Target, a discoidin domain-containing protein from Bacteroides thetaiotaomicron: MKHSPPGNYLLPVSLGGLSGQGDASINIDKETVANYFVIKQGGPINRDHWTVTANTEEKTGEVSAAYPHNGQTISLIDGEINTFWHSKWQGGEVAPPYEIILDMGKENSVSQLGLIARQNALTSMNLEIYAGDDGETWNLIGKYFFDGSIKTEQMVPVKACDARWIRIYIPTLGSGSSVGHLAEIYVYGTDK

Starting minibinder: MKIRVVAMNKKIAKKILKLLKEEGITEKALSKMPEGRYYLEIEDYNVVITIKSDGKVIINVAEK

Folding the sequences together gives this model.
């Protein structure tokens, strides 16, 4: 009966209101005591053995001498914020849905993704994030609006689970976006 | 204090802030919390609150 889940607990706090997507400033002042947090301290999972594929990529149109794989899906895990995966655009822009499939090479504890936007352009994307064990069957673990105007890492909370595979499905884009691009994918969890 | 909420739309952002307020999550308590990432589950949402070293607060919201 006297049990605590793993992790840390925090005292409840109260906050004021805030507006929707994008930046808003609010001041939250409330005394109501209600709840506690679970703190997830796990860092990013090592990416050395990952493989990543997408249903579309720009294989050659973003390549440069400095970045010979730019535009290609491998850019998502190369550790270079100035490279990006890009949906195919040579010969005509490929429209969503986009699908990025990540194999971490083994089962990991997963609680959060970290996503970094392409630094020199803007695409906002509606994400559906799935976890899997076999690369073929999928469980939805979260839906998230990726705001491409934010150039720092976005921490994306997901349903905590054990998984080897992550599927990022992108059925639609934000208003004014016509292509997909993304610089980095990190997966966060409690270490095993 | 400045709080940035990233959510699927403005209605959800307002709902999350109202729910946090009802759960007792205050600016005062956030100001006393160390830098870090704080996870909670509220209704149909998973939420992470990030307290930055400069005192900025970022709230990222995903639907379950």
């Amino acid at each position: 009966m006297k049990h605590s889940p793993p992790g840390n607990y925090l005292l409840p706090v109260s906050l004021g209101g805030l507006s929707g997507q994008g930046d808003a400033s609010i001041n939250i002042d409330k005394e109501t005591v209600a709840n506690y947090f679970v703190i997830k301290q796990g860092g990013p999972i090592n990416r050395d053995h990952w493989t990543v594929t997408a249903n579309t990529e720009e294989k050659t149109g973003e390549v440069s001498a400095a970045y010979p794989h730019n535009g290609q899906t491998i850019s998502l895990i190369d550790g270079e914020i100035n490279t990006f995966w890009h949906s195919k655009w040579q010969g005509g822009e490929v429209a969503p849905p986009y699908e990025i499939i990540l194999d971490m090479g083994k089962e990991n504890s997963v609680s959060q993704l970290g996503l970094i936007a392409r630094q020199n352009a803007l695409t906002s994307m509606n994400l559906e994030i799935y976890a899997g064990d076999d690369g073929e069957t999928w469980n939805l673990i979260g839906k998230y609006f990726f705001d491409g105007s934010i150039k720092t890492e976005q921490m994306v909370p997901v349903k905590a689970c054990d998984a080897r595979w992550i599927r990022i499905y992108i059925p639609t884009l934000g208003s004014g976006s016509s292509v997909g691009h993304l610089a980095e994918i990190y997966v966060y969890g409690t270490d095993k | 204090m400045k709080i940035r909420v990233v959510a699927m739309n403005k209605k959800i952002a307002k709902k999350i802030l109202k729910l946090l307020k009802e759960e007792g999550i205050t600016e005062k308590a956030l100001s006393k919390m160390p830098e870090g990432r704080y996870y909670l589950e509220i209704e149909d949402y998973n939420v992470v609150i990030t307290i930055k070293s400069d005192g900025k607060v970022i709230i990222n919201v995903a639907e379950k």

All structures here are computed models, and every binding outcome is a prediction drawn from them rather than a measurement.

## Mutant 1: E23Y+R37Y+E63F

In the starting binder, helical E23 has no lasting target contact. Strand residue R37 hydrogen-bonds to the target's G42 backbone and lies against its M155 and Y188, while E63 pairs backbones with target K143.

Relative to the starting template, E23Y+R37Y+E63F is predicted to bind worse and is dropped. The binder moves, Y23 reaches target Y36, and F63 preserves the backbone pairing. Y37 keeps only M155, which may be costly, but no substitution can be blamed individually.

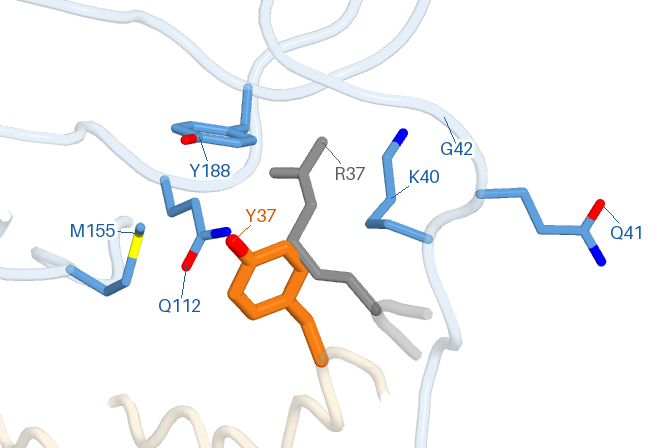
R37Y near target G42, M155 and Y188, with the old side chain gray, the new one orange and target residues blue. In every panel, a dashed line is a polar contact in that particular model; a bond that most other predictions lack is treated as absent in the text.

## Mutant 2: N46L

N46, on the binder's third strand, rests against target P157. N46L makes predicted binding stronger and becomes the template.

With some repositioning, leucine covers target P157, V158 and K159. A nonpolar side chain likely suits the proline ring, valine and lysine's hydrocarbon stem better than an amide does.

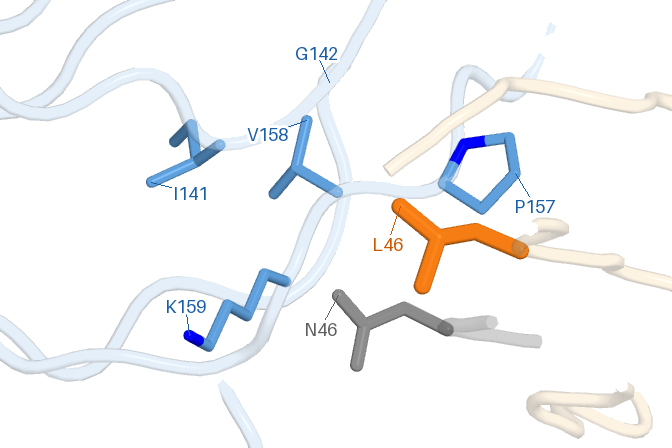
N46L beside target P157, V158 and K159.

## Mutant 3: A29Y

A29, in the binder's second helix, only grazes target I26 and I28. In the modeled complex, A29Y is affinity-neutral and is not kept.

Tyrosine settles against I26, but the binder moves and its L40 leaves target F37. One contact may simply offset the other.

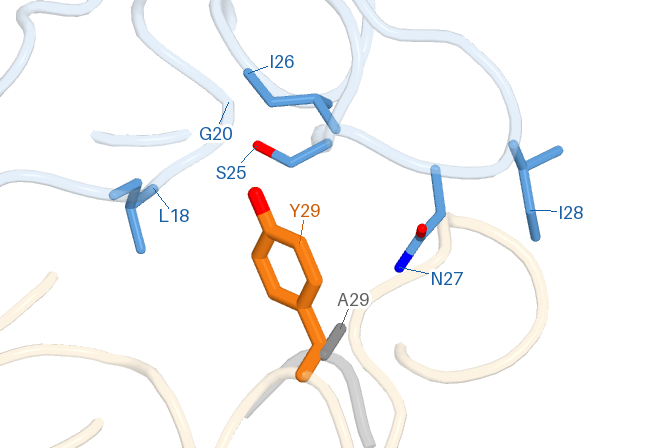
A29Y near target I26 and I28.

## Mutant 4: Y39E

On the binder's second strand, Y39 pairs backbones with target V38, touches V38 and P157, and hydrogen-bonds to the V158 backbone. Y39E gives predicted parity, and the template stands.

Glutamate retains the pairing, contacts target K40 and hydrogen-bonds to target S111 and Q112. These polar interactions plausibly compensate for the lost ring.

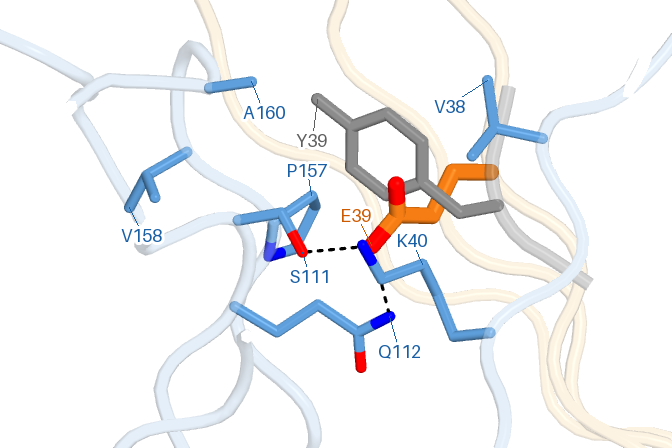
Y39E among target V38, K40, S111 and Q112.

## Mutant 5: E23D+Y38Q+N60A

In the template, E23 hydrogen-bonds to target Y36, and Y38 lies against target F37 and I39. N60, on the fourth strand, hydrogen-bonds to target Y144 and touches M155.

Compared with the template, this mutant is expected to bind worse and is discarded. D23 and Q38 scarcely reach the target, while A60 touches Y144 without a hydrogen bond. The displaced binder gains a salt bridge from R4 to target D147 but loses Y39's backbone pairing. The combined losses probably outweigh the gains.

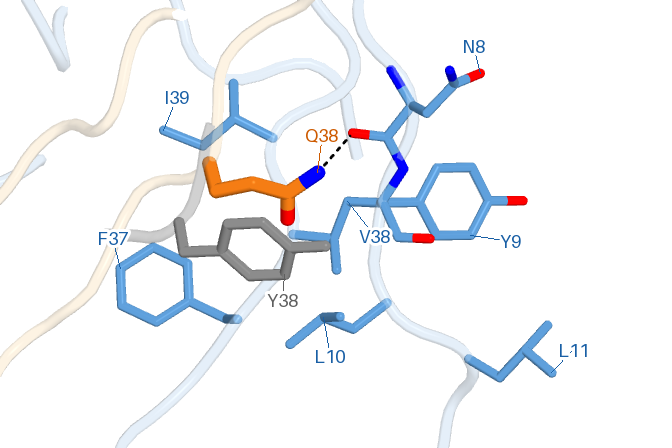
Y38Q near target L10, F37, V38 and I39.

## Mutant 6: E63D

Near the binder's C-terminus, E63 pairs backbones with target K143. E63D leaves predicted binding essentially unchanged and is not adopted.

The binder docks differently, with D63 pairing to target K159 instead. That rearrangement makes it hard to judge the shorter side chain itself.

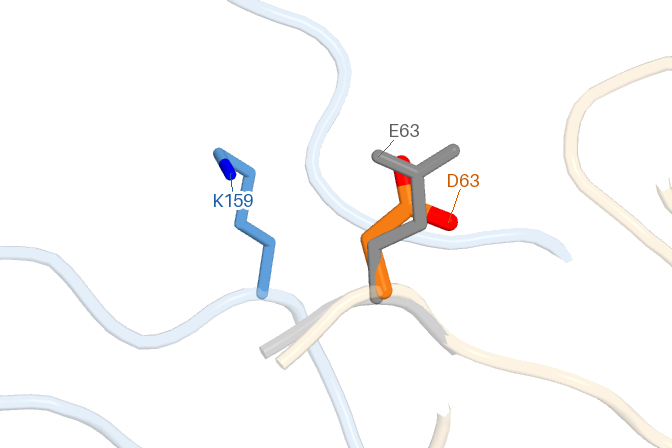
E63D near target K159, with the old binder overlaid on the new pose.

## Mutant 7: V48I

V48, on the binder's third strand, sits against target M155 and P157. V48I is computed to be affinity-neutral, so valine stays.

Isoleucine keeps P157 but trades M155 for Q112. As the binder adjusts, its Y39 loses the backbone pairing and its L40 moves from target F37 to Y36. This arrangement apparently accommodates the extra carbon without profiting from it.

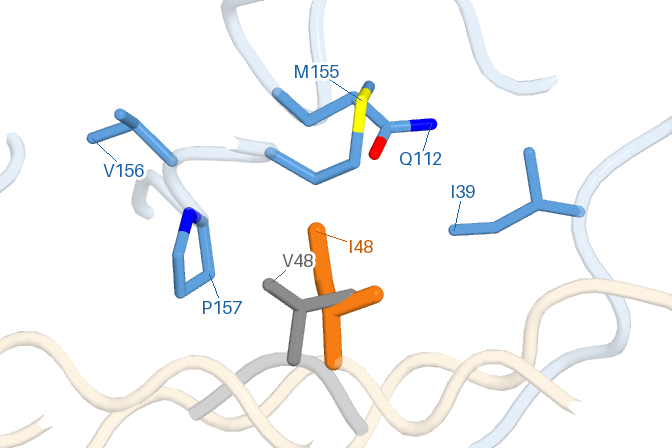
V48I among target Q112, M155 and P157.

## Mutant 8: K28E

K28, in the binder's second helix, contacts target D23 and I26. The prediction for K28E is parity, and the template is unchanged.

Glutamate only brushes target N27, while a change in placement brings binder M33 against target I28. The tolerated charge reversal suggests that lysine's contacts contribute little or are easily replaced.

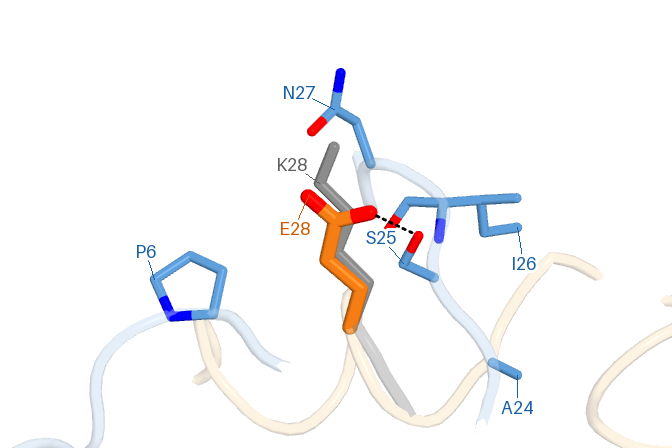
K28E near target I26 and N27, with the old binder overlaid on the new pose.

## Mutant 9: V48E

The template's V48 covers target M155 and P157. Relative to the template, V48E is predicted to bind worse and is set aside.

Glutamate hydrogen-bonds to target Q112 and keeps P157 but leaves M155. Binder Y39 also loses its bond to the target's V158 backbone. Since isoleucine is tolerated on this template without touching M155, the likelier cost is placing a charge against a largely nonpolar surface.

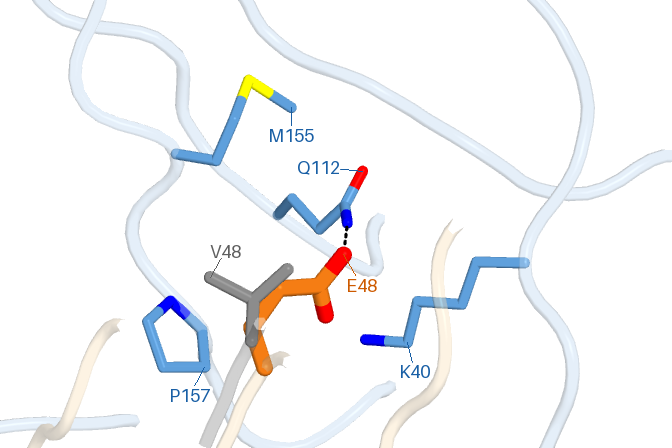
V48E beside target Q112, M155 and P157.

## Mutant 10: K32T+R37I+Y39E

The binder's helical K32 has no persistent target contact, and its R37 lies against target M155 and Y188. Binder Y39 engages target V38, P157 and V158.

Together the substitutions weaken predicted binding, and none is kept. T32 remains uninvolved, I37 pairs backbones with target K40, and E39 keeps its V38 pairing and bonds to S111. Both I37 and binder V48 lose target M155. Y39E alone is predicted to be neutral, so the other substitutions or their combination with it likely account for the decline.

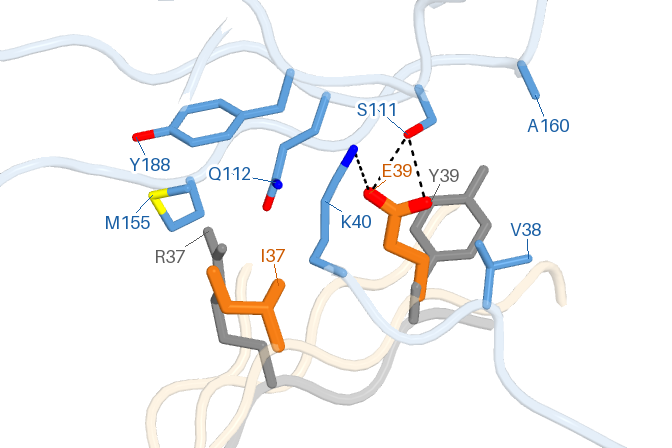
Y39E and R37I near target V38, K40, S111 and M155.

## Mutant 11: L46I

Binder L46 spans target P157, V158 and K159. In the model, L46I is an affinity-neutral change, and leucine is retained.

Isoleucine covers the same residues, so either nonpolar shape seems adequate on this template. Nearby, binder Y39 exchanges target P157 for S111 and the A160 backbone, while binder V48 loses target M155.

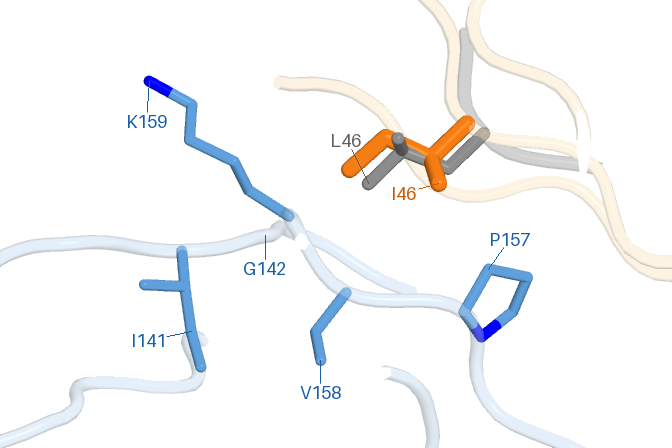
L46I against target P157, V158 and K159.

## Mutant 12: R37Y+Y38L+E63F

In the template, R37 touches target M155 and Y188, Y38 touches target F37 and I39, and E63 pairs with the target's K143 backbone. This mutant yields a predicted affinity gain and becomes the template, carrying N46L forward.

The binder resettles, with Y37 pairing backbones with target I39, hydrogen-bonding to Q41 and lying against Q41, Q112 and M155. L38 makes only glancing contact, and F63 keeps the K143 pairing. Binder Y39 gives up target V38 and P157 and hydrogen-bonds to S111 and Q112.

This network around the second strand may explain the gain, though no substitution is isolated. R37Y and E63F also appear in mutant 1, so their value seems to depend on the accompanying residues.

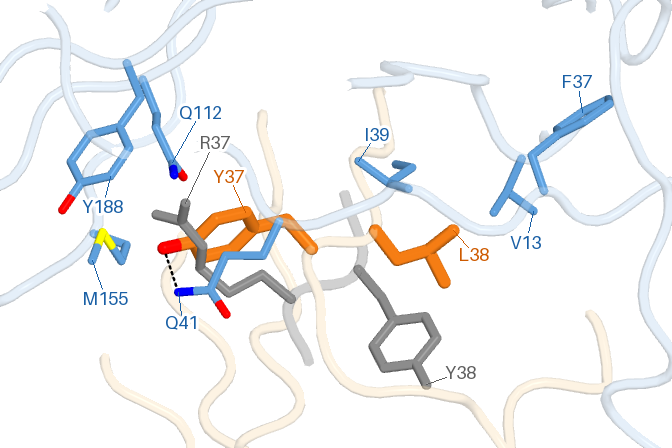
R37Y and Y38L near target F37, I39, Q41, Q112 and M155.

## Mutant 13: G36V

G36, just before the binder's new Y37, lightly touches target I39. Against the template, G36V is expected to bind far worse and is rejected.

The binder takes a different orientation, in which valine merely skims target V38, I39 and K40. Glycine may allow a close approach or backbone conformation that a branched residue cannot.

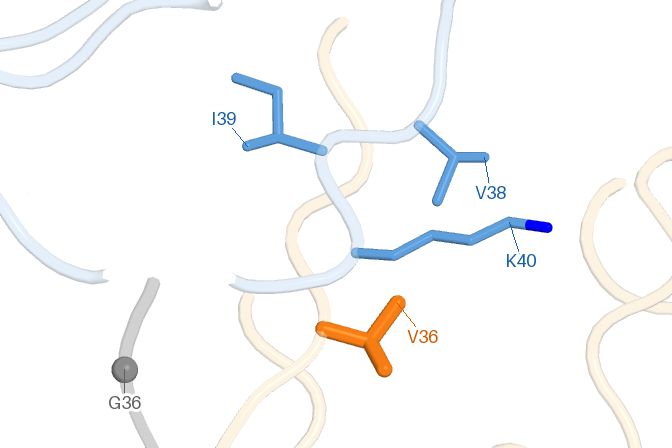
G36V near target V38, I39 and K40, with the old binder overlaid on the new pose.

## Mutant 14: L46I

In the current template, L46 still covers target P157, V158 and K159. Here L46I makes predicted binding weaker, so leucine stays.

Isoleucine touches the same residues, but the binder moves. Its Y39 swaps the bonds to target S111 and Q112 for bonds to the target backbone at F37, V158 and A160. Branching nearer the main chain may disturb this template's fit, although mutant 11 tolerates it.

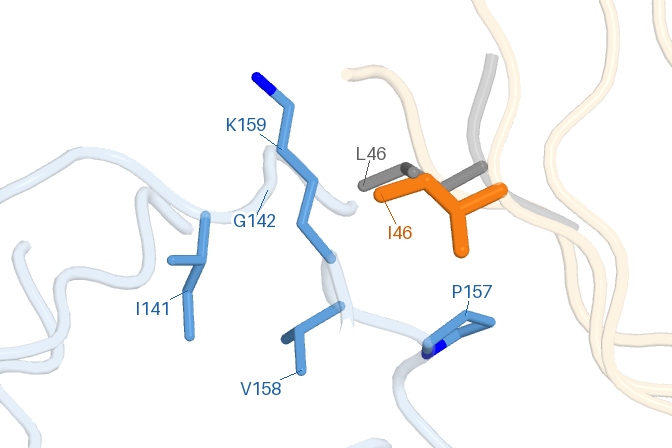
L46I beside target P157, V158 and K159.

## Mutant 15: V48I

Binder V48 continues to rest on target M155 and P157. On this template, V48I is predicted to reduce affinity sharply and is not kept.

As in mutant 7, isoleucine exchanges M155 for Q112. This time binder Y39 also loses its hydrogen bonds to target S111 and Q112, returning to P157 and V158. The larger side chain may crowd a network that the earlier template lacks.

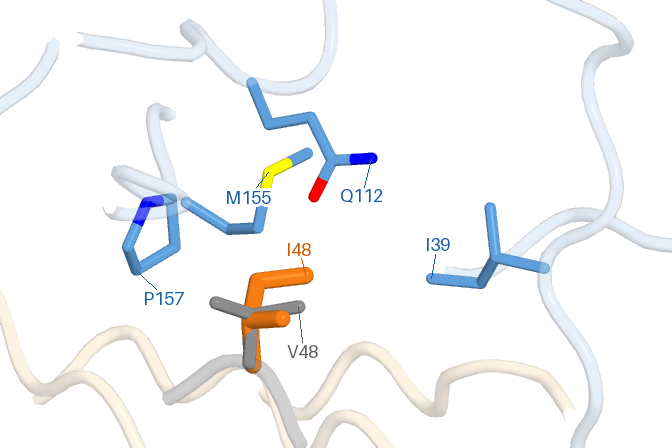
V48I near target Q112, M155 and P157.

## The resulting design

The best design is mutant 12, which carries R37Y+Y38L+N46L+E63F. It has a confidently modeled interface and is predicted to bind far better than the starting binder.

Final sequence: MKIRVVAMNKKIAKKILKLLKEEGITEKALSKMPEGYLYLEIEDYLVVITIKSDGKVIINVAFK

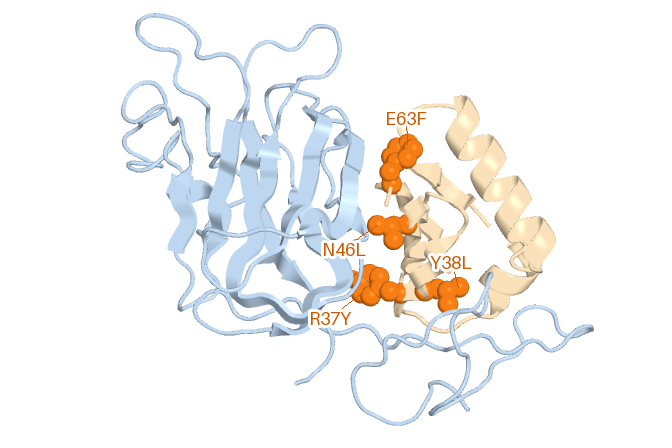
The final complex, with the target pale blue, the binder pale orange and side chains that differ from the start as orange spheres.

## What this target wants

The predictions favor closely fitted nonpolar side chains over target M155 and P157 through K159. Leucine at binder position 46 is the only substitution that improves predicted binding alone, and valine is preferred at 48.

Beside them, the best model has tyrosines at binder positions 37 and 39, hydrogen-bonding to target Q41, S111 and Q112, with glycine at 36. On the fourth strand, binder N60 bonds to target Y144, A62 nestles against Y144 and P157, and F63 pairs with K143 through its backbone, with no side-chain preference established. The substitutions tried at binder positions 28 and 29 offer no predicted benefit.

The models argue against valine at binder position 36, glutamate at 48 and, once the two tyrosines are engaged, isoleucine at 46 or 48. Even conservative substitutions that are predicted to be neutral on one template need checking again on the next.